User: How does this antibody Fv sit on its target, a zinc finger CHC2-type domain-containing protein from Mucilaginibacter?

Target: MSASHSLSPVQADLVRIVSKYVLLEESRRNLKGRCPFHKDQATSLMVSPEKNIFQCFGCGKGGGPVEFVMAIEHKTREEAIQMIAASHA

Starting design: VH: QVQLVQSGAEVKKPGASVKVSCKASGYTFDFGFIHWVRQAPGQGLEWMGWISAFFGKTNYAQKVQGRVTMTADTSTSTAYMDLRSLRSDDTAVYYCARLDDINLIDVWGQGTTVTVSS VL: DIVMTQTPLSLSVTPGQPASISCKSSQSLLDSVGRTLLYWYLQKPGQPPQLLIYEASNRASGVPDRFSGSGSGTDFTLKISRVEAEDVGIYYCMQNLENRPTFGQGTKVEIK

A model of the two together, with the target as the first chain:
């Protein structure tokens, strides 16, 4: 059962979550880095802090905080939600 | 259920343009890519390009580079493909298809027939 | 772009008999993390394509076990162990190594 805080797991700070796995650098209004979901030879991963979404232009992976944690930790949606909630507590 | 619904058939003359729409429902449109694939009568499938729904980034096949513009409107969950300077060999069924969250091109629109004839 | 070559381009098969379709790519479809980015689609008459096999050998949800995919590197095969009437249509292999997919020419499978 998730905490009763004002923020849900889908509203969790994606930049903070992604930064645990990927070195991000500024790119205008967004952040970019090497995609962790394939062997990226470029900086194909884009993260929007404003909309709290990511997308890789090299492999096509994309989503929000829950989707990122599901992919990077190989977890179910429920498990990813719990991991996000625990890390924000 | 995930669904892509395309605009209706078009008949055009050489030199004109066509804009096909693809309205998505049943998933988070902003997260994904929309691919466009066409099929000339009696021919195989030909990839035309993709658009990143939220970021607006596009990638086009060489054959249509310079004549195609793909756009997306996240407020209506709709992707568009605009093909200009039409020729008779652009006569085809045009499909949109989504790239899902496990990187599969799995859901396709019903197709839009575009006929280019004098 | 990666060229995909299918053989044969047409098959006429007696119901209940096996069918085999070959697909060759102009370069390896093995990505840097060990996935083989080769896909098979069936386009039934009057319908859009539908996914059958992903990553060379995995059946998509709802696909009967008479369909199997195999191969690696540049050489791939789709097999139908016993062709049924509902299997009629055009089969395409597709690669998506760098999010720039290309398709084979298609193999038309007919009964009789």
């Amino acid at each position: 059962m998730s905490a009763s805080h004002s923020l849900s797991p889908v509203q969790a700070d994606l930049v903070r979550i992604v930064s645990k796995y990927v070195l991000l650098e500024e790119s205008r209004r967004n952040l970019k880095g090497r995609c962790p979901f394939h062997k990226d030879q470029a900086t194909s991963l884009m993260v929007s802090p404003e909309k709290n979404i990511f997308q890789c232009f090299g492999c096509g992976k994309g989503g929000g905080p829950v989707e990122f944690v599901m992919a990077i930790e190989h977890k179910t949606r429920e498990e990813a939600i719990q991991m996000i909630a625990a890390s924000h507590a | 259920q995930v669904q892509l619904v395309q605009s209706g058939a078009e008949v055009k003359k050489p030199g004109a343009s066509v804009k096909v729409s693809c309205k998505a429902s049943g998933y988070t449109f902003d997260f994904g890519f929309i691919h466009w694939v066409r099929q000339a009568p009696g021919q195989g499938l030909e990839w035309m390009g993709w658009i990143s729904a939220f970021f607006g980034k596009t990638n086009y096949a060489q054959k249509v580079q310079g004549r195609v513009t793909m756009t997306a409107d996240t407020s209506t969950s709709t992707a568009y493909m605009d093909l200009r300077s039409l020729r008779s060999d652009d006569t085809a069924v045009y499909y949109c298809a989504r790239l899902d969250d496990i990187n599969l091109i799995d859901v396709w629109g019903q197709g839009t027939t575009v006929t280019v004839s004098s | 772009d990666i060229v995909m070559t299918q053989t044969p381009l047409s098959l006429s098969v007696t119901p209940g008999q096996p069918a085999s379709i070959s697909c060759k790519s102009s370069q390896s479809l093995l990505d840097s993390v060990g996935r083989t980015l080769l896909y098979w689609y069936l386009q039934k008459p009057g319908q859009p394509p539908q996914l059958l096999i992903y990553e060379a050998s995995n059946r998509a949800s709802g696909v009967p076990d008479r369909f199997s995919g195999s191969g690696s590197g540049t050489d791939f095969t789709l097999k139908i162990s016993r062709v049924e009437a509902e299997d009629v249509g055009i089969y395409y292999c597709m690669q998506n190594l760098e999010n720039r997919p290309t398709f084979g020419q298609g193999t038309k499978v007919e009964i009789k």

Advisor: Mostly through its heavy chain. Numbering runs sequentially along each chain, with H: and L: marking the binder's heavy and light chains and target residues left unprefixed. H:Phe31, H:Phe33, H:Trp50, H:Phe54 and H:Phe55 cover the patch around Ile53, Gln55 and Phe57. H:Ser52 hydrogen-bonds to Gln55, while H:Asn103 and L:Ser32 bond to target backbone. All structures and binding effects here are computed predictions, not measurements.

User: Is H:Phe33Ile with H:Ser52Arg a downgrade from this starting reference?

Advisor: Yes, a large predicted downgrade. In the reference, H:Phe33 lies against Gln55, Phe57 and Gly60, and H:Ser52 meets Gln55 and Phe57. The mutant cannot be placed reliably. Losing the ring or crowding the site with arginine could be responsible.

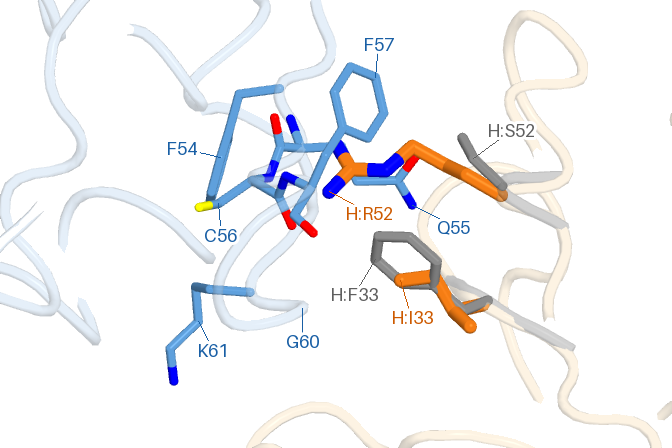
H:Phe33Ile and H:Ser52Arg are overlaid on the reference pose, with old side chains gray, new ones orange, and target residues including Gln55 and Phe57 blue. Each close-up shows one of several predicted models, with close polar atoms joined by dashes; some don't hold up in repeat predictions, and the text doesn't count them.

User: With H:Ile102Glu, does the binder hold on any differently?

Advisor: Yes, it is predicted to lose hold. This CDR-H3 isoleucine only grazes Lys61. Glutamate might seem a natural partner for lysine, but no dependable pose emerges, so the contacts leave the loss unexplained.

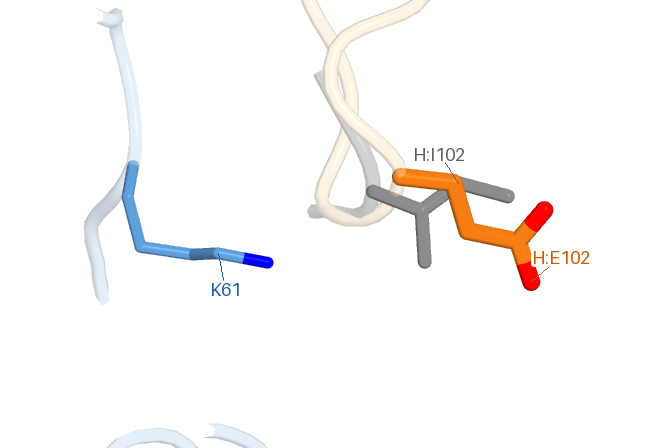
H:Ile102Glu is overlaid on the reference pose beside Lys61.

User: What is the expected outcome of H:Ser52Gln with H:Phe55Leu?

Advisor: Likely much impaired. H:Phe55 in CDR-H2 spans Asn30, Met46, Ser48, Ile53, Gln55 and Phe57. Leucine may cover too little of that surface, or glutamine may not fit the serine's place, though the mutant's placement is uncertain.

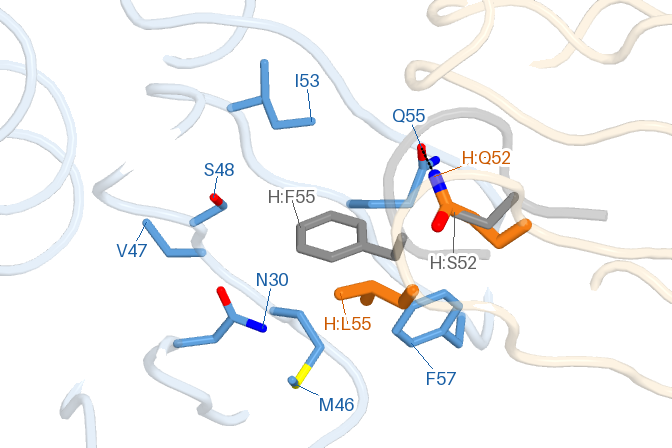
H:Ser52Gln and H:Phe55Leu appear with Met46, Ile53, Gln55 and Phe57.

User: Will the target be bound less tightly after H:Asp101Pro?

Advisor: No, more tightly by prediction, and this becomes the reference. Aspartate skims Lys61, whereas proline makes no consistent contact. However, H:Ile102 now rests against Lys61 and Glu67, and L:Val33 gains a backbone hydrogen bond to His74, while H:Leu99 leaves Gly60. Proline may help by reshaping CDR-H3.

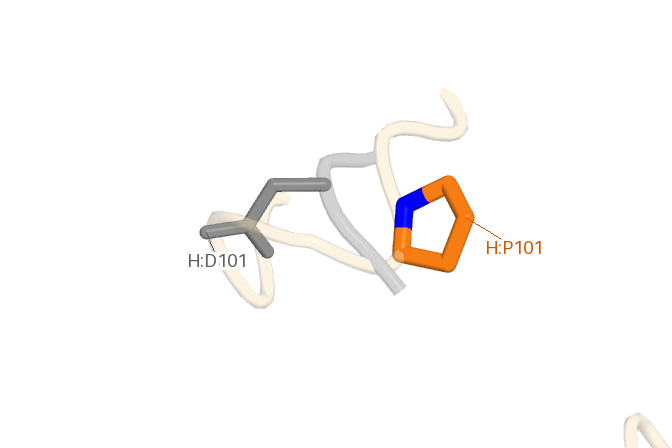
H:Asp101Pro is shown with no target residue near enough to draw.

User: Should H:Phe33Tyr with H:Phe54Leu count as a downgrade?

Advisor: No, it is modelled as a lateral move, so the reference stays. Tyrosine keeps the ring's contacts and adds a hydrogen bond to the Cys56 backbone. Leucine retains Lys51 and Ile53 but loses Ser48. Gains and losses may cancel.

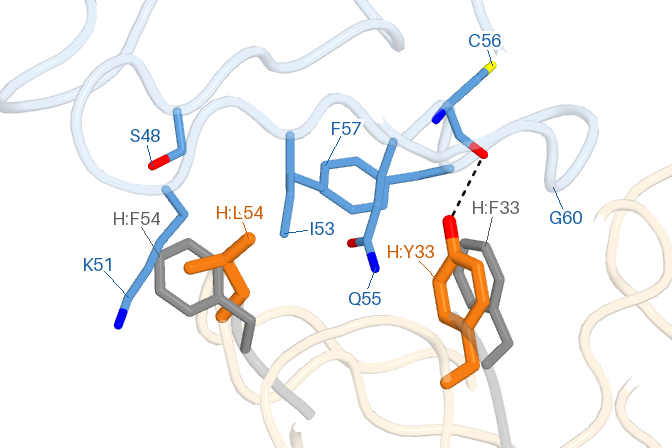
H:Phe33Tyr and H:Phe54Leu appear with Ser48, Lys51, Ile53, Cys56 and Phe57.

User: Does swapping in H:Ser52Asp and L:Asn99Gln alter the hold?

Advisor: Yes, the predicted hold is far weaker. The serine bonds to Gln55, and the CDR-L3 asparagine sits against Cys59 and Gly60. The added charge or the longer amide might disrupt these sites, but there is no trustworthy pose to show it.

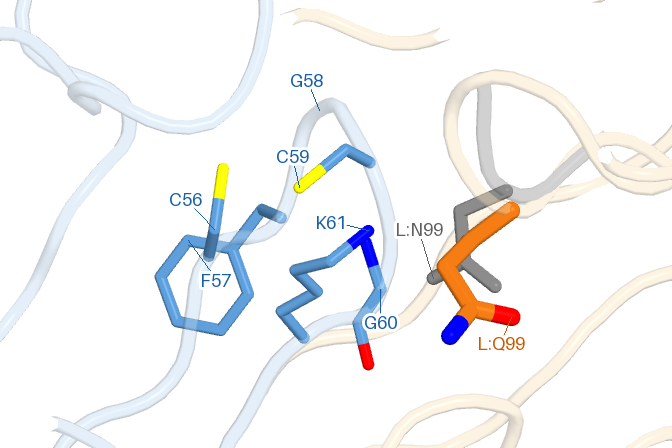
L:Asn99Gln is overlaid on the reference pose near Gly58, Cys59 and Gly60.

User: What is expected from H:Phe33Leu alone?

Advisor: Likely a severe impairment. The ring covering Gln55, Phe57 and Gly60 is gone, and the binder finds no convincing position. Since the tyrosine mutant is tolerated, this reference seems to need a flat aromatic face here.

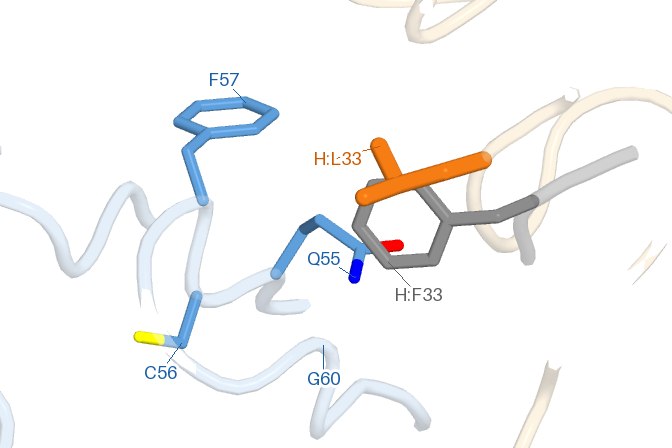
H:Phe33Leu is shown with Gln55, Cys56, Phe57 and Gly60.

User: Will H:Pro101Thr loosen binding?

Advisor: No, computed binding is far tighter, making this the reference. Threonine only brushes Lys61, little more than proline does. Elsewhere, H:Asn103 gains a hydrogen bond to Glu67, and H:Asp30 and H:Phe31 gain backbone hydrogen bonds to Gln55. Again, the benefit appears indirect.

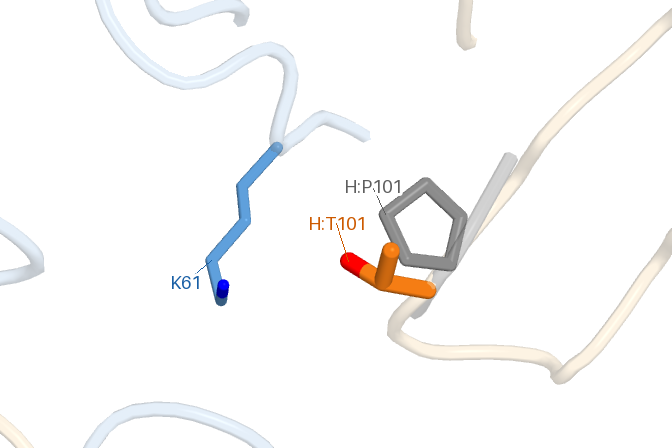
H:Pro101Thr appears beside Lys61.

User: Is H:Phe31Leu a step down?

Advisor: Yes, a predicted step down. Leucine keeps Ile53, Gly63 and the backbone bond to Gln55, but no longer reaches Glu67. The bonds from H:Asp30 to Gln55 and H:Asn103 to Glu67 also disappear, suggesting that the larger ring steadies nearby contacts.

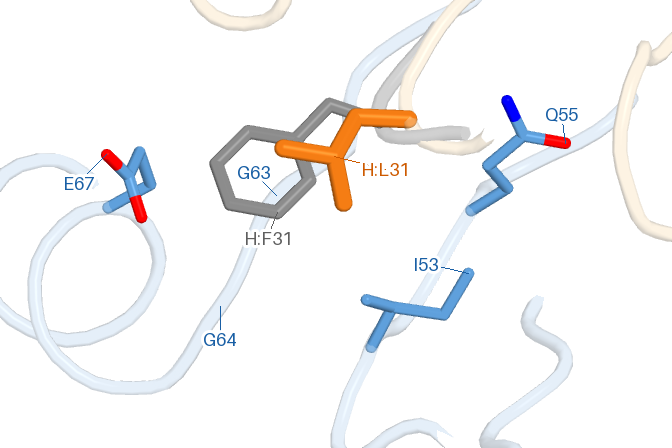
H:Phe31Leu is shown with Ile53, Gln55, Gly63 and Glu67.

User: Does combining H:Phe31Leu and H:Phe33Leu affect the grip?

Advisor: Yes, the modelled grip weakens greatly. H:Leu31 keeps only Ile53 and Gly63, and H:Leu33 only Phe57. The binder shifts, H:Asp30 and H:Ser52 lose their bonds to Gln55, and H:Ile102 leaves Lys61. New contacts, such as H:Thr101 against Gly62, apparently cannot compensate.

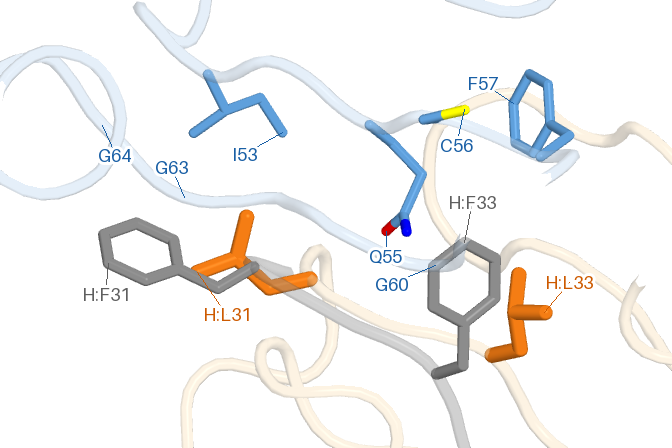
H:Phe31Leu and H:Phe33Leu appear with Ile53, Gln55, Phe57 and Gly63.

User: What is the outlook for L:Arg35Tyr?

Advisor: Binding is expected to be much impaired. This CDR-L1 arginine lies near the similarly charged Lys61. Tyrosine removes that pairing and settles against His74, which sounds helpful. H:Asp30 loses its backbone bond to Gln55, but that hardly explains so large a drop.

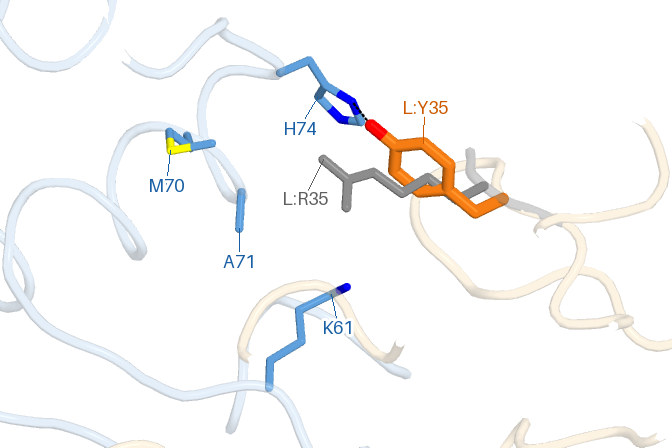
L:Arg35Tyr is shown with Lys61, Met70, Ala71 and His74.

User: Is the target held less tightly after L:Glu98Thr with L:Asn99Ser?

Advisor: No, more tightly in the prediction, and both changes enter the reference. L:Thr98, like the glutamate, only skirts Gly58 and Cys59. L:Ser99 keeps Cys59 and gives up Gly60, while hydrogen-bonding to the Phe57 backbone and pairing backbone to backbone with Gly58. H:Phe31 gains Gly62 and L:Arg35 gains His74, although H:Asp30, H:Phe31 and H:Ser52 lose their bonds to Gln55. The smaller serine may fit this target loop better, but neither change is tested alone.

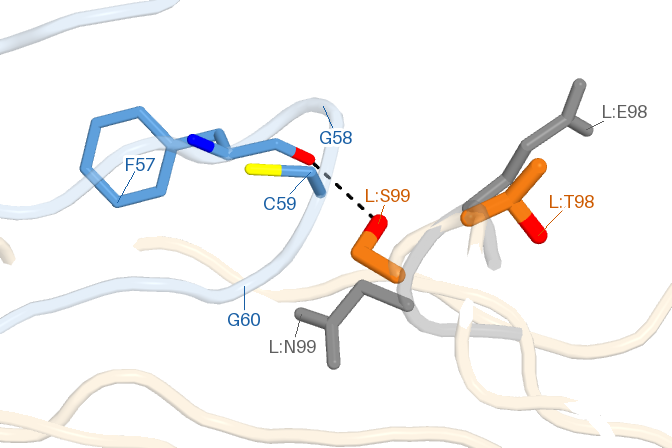
L:Glu98Thr and L:Asn99Ser appear with Phe57, Gly58, Cys59 and Gly60.

User: Against this reference, is H:Phe31Leu with H:Phe33Leu a downgrade?

Advisor: No, this time it is predicted to be about level, and the reference stays. H:Leu31 keeps Ile53 and Gly63 but loses Gly62, while H:Leu33 retains only Gln55. Perhaps the light chain's new bonds to Phe57 and Gly58 reduce dependence on the rings.

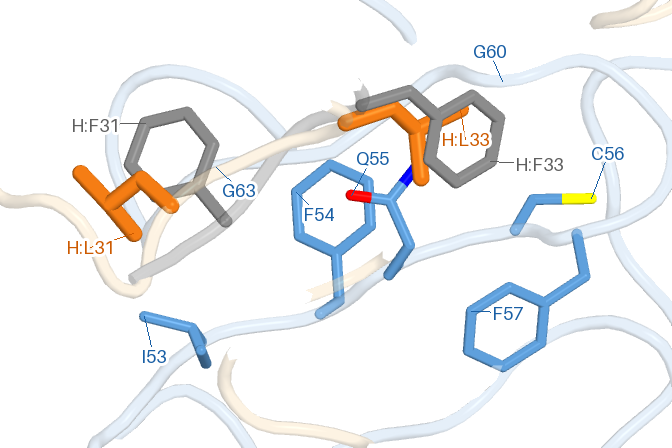
H:Phe31Leu and H:Phe33Leu are shown with Ile53, Gln55, Phe57 and Gly60.

User: Does L:Leu37Val make any difference to the hold?

Advisor: Not really, as modelled, so it is not carried forward. Leucine has only a glancing contact with Lys61, and valine has none that persists. L:Ser99 adds a bond to the Gly58 backbone without evident benefit.

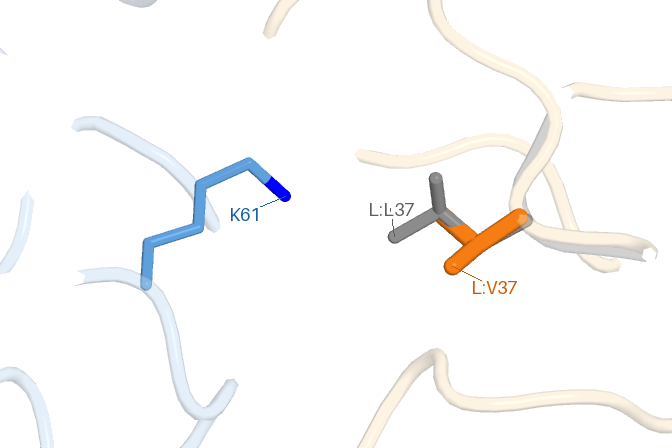
L:Leu37Val appears with Lys61.

User: What is expected of L:Arg35Tyr in this background?

Advisor: Likely a large impairment again. Arginine now rests against His74, and the tyrosine mutant cannot be positioned with confidence. Arginine's flexibility or charge may matter in ways the contacts do not reveal.

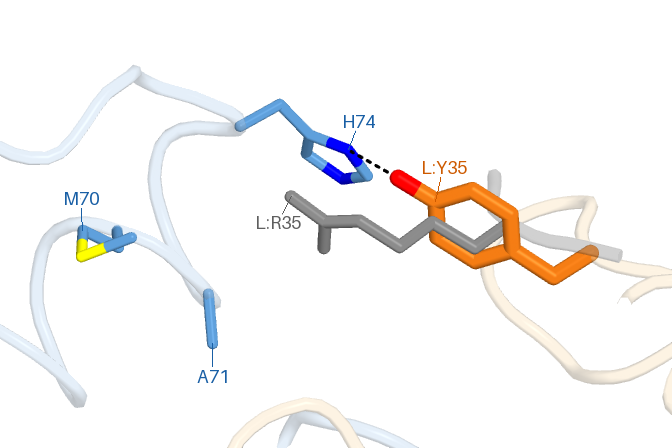
L:Arg35Tyr is shown with Met70, Ala71 and His74.

User: Which design comes out best overall?

Advisor: The one carrying H:Asp101Thr, L:Glu98Thr and L:Asn99Ser. It is predicted to bind far better than the start, with a confidently modelled interface.

Final design: VH: QVQLVQSGAEVKKPGASVKVSCKASGYTFDFGFIHWVRQAPGQGLEWMGWISAFFGKTNYAQKVQGRVTMTADTSTSTAYMDLRSLRSDDTAVYYCARLDTINLIDVWGQGTTVTVSS VL: DIVMTQTPLSLSVTPGQPASISCKSSQSLLDSVGRTLLYWYLQKPGQPPQLLIYEASNRASGVPDRFSGSGSGTDFTLKISRVEAEDVGIYYCMQNLTSRPTFGQGTKVEIK

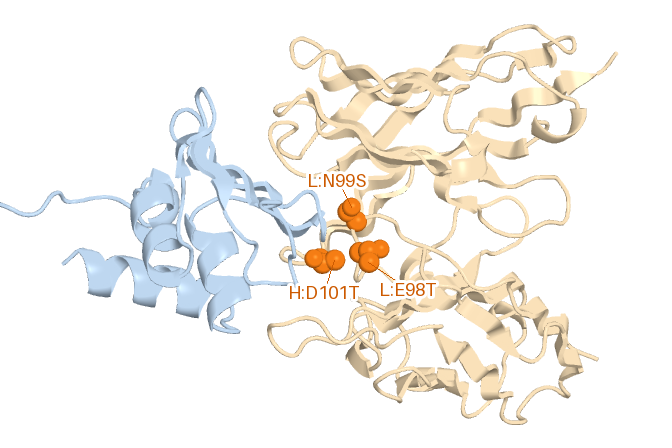
The whole complex shows the target in pale blue, the binder in pale orange, and side chains differing from the start as orange spheres.

User: What does this target want from a binder?

Advisor: The predictions favor aromatic cover over Ile53, Gln55 and Phe57, supplied by H:Phe31, H:Phe33, H:Trp50, H:Phe54 and H:Phe55. In CDR-H3, they favor threonine at H:101, with hydrophobic H:Ile102 against Lys61, Glu67, Met70 and Ala71, and polar H:Asn103 bonding to Glu67. Small polar L:Ser32 and L:Ser99, the latter alongside L:Thr98, engage the backbone of target loops. Salt bridges join H:Asp30 to Lys51 and L:Asp31 to Lys61.

The predictions disfavor glutamate at H:102 and tyrosine in place of L:Arg35. Larger residues at H:52 look risky, though they appear only alongside other changes. Leucines at H:31 and H:33 are tolerated only once the CDR-L3 changes are present, so keeping those rings is the safer choice.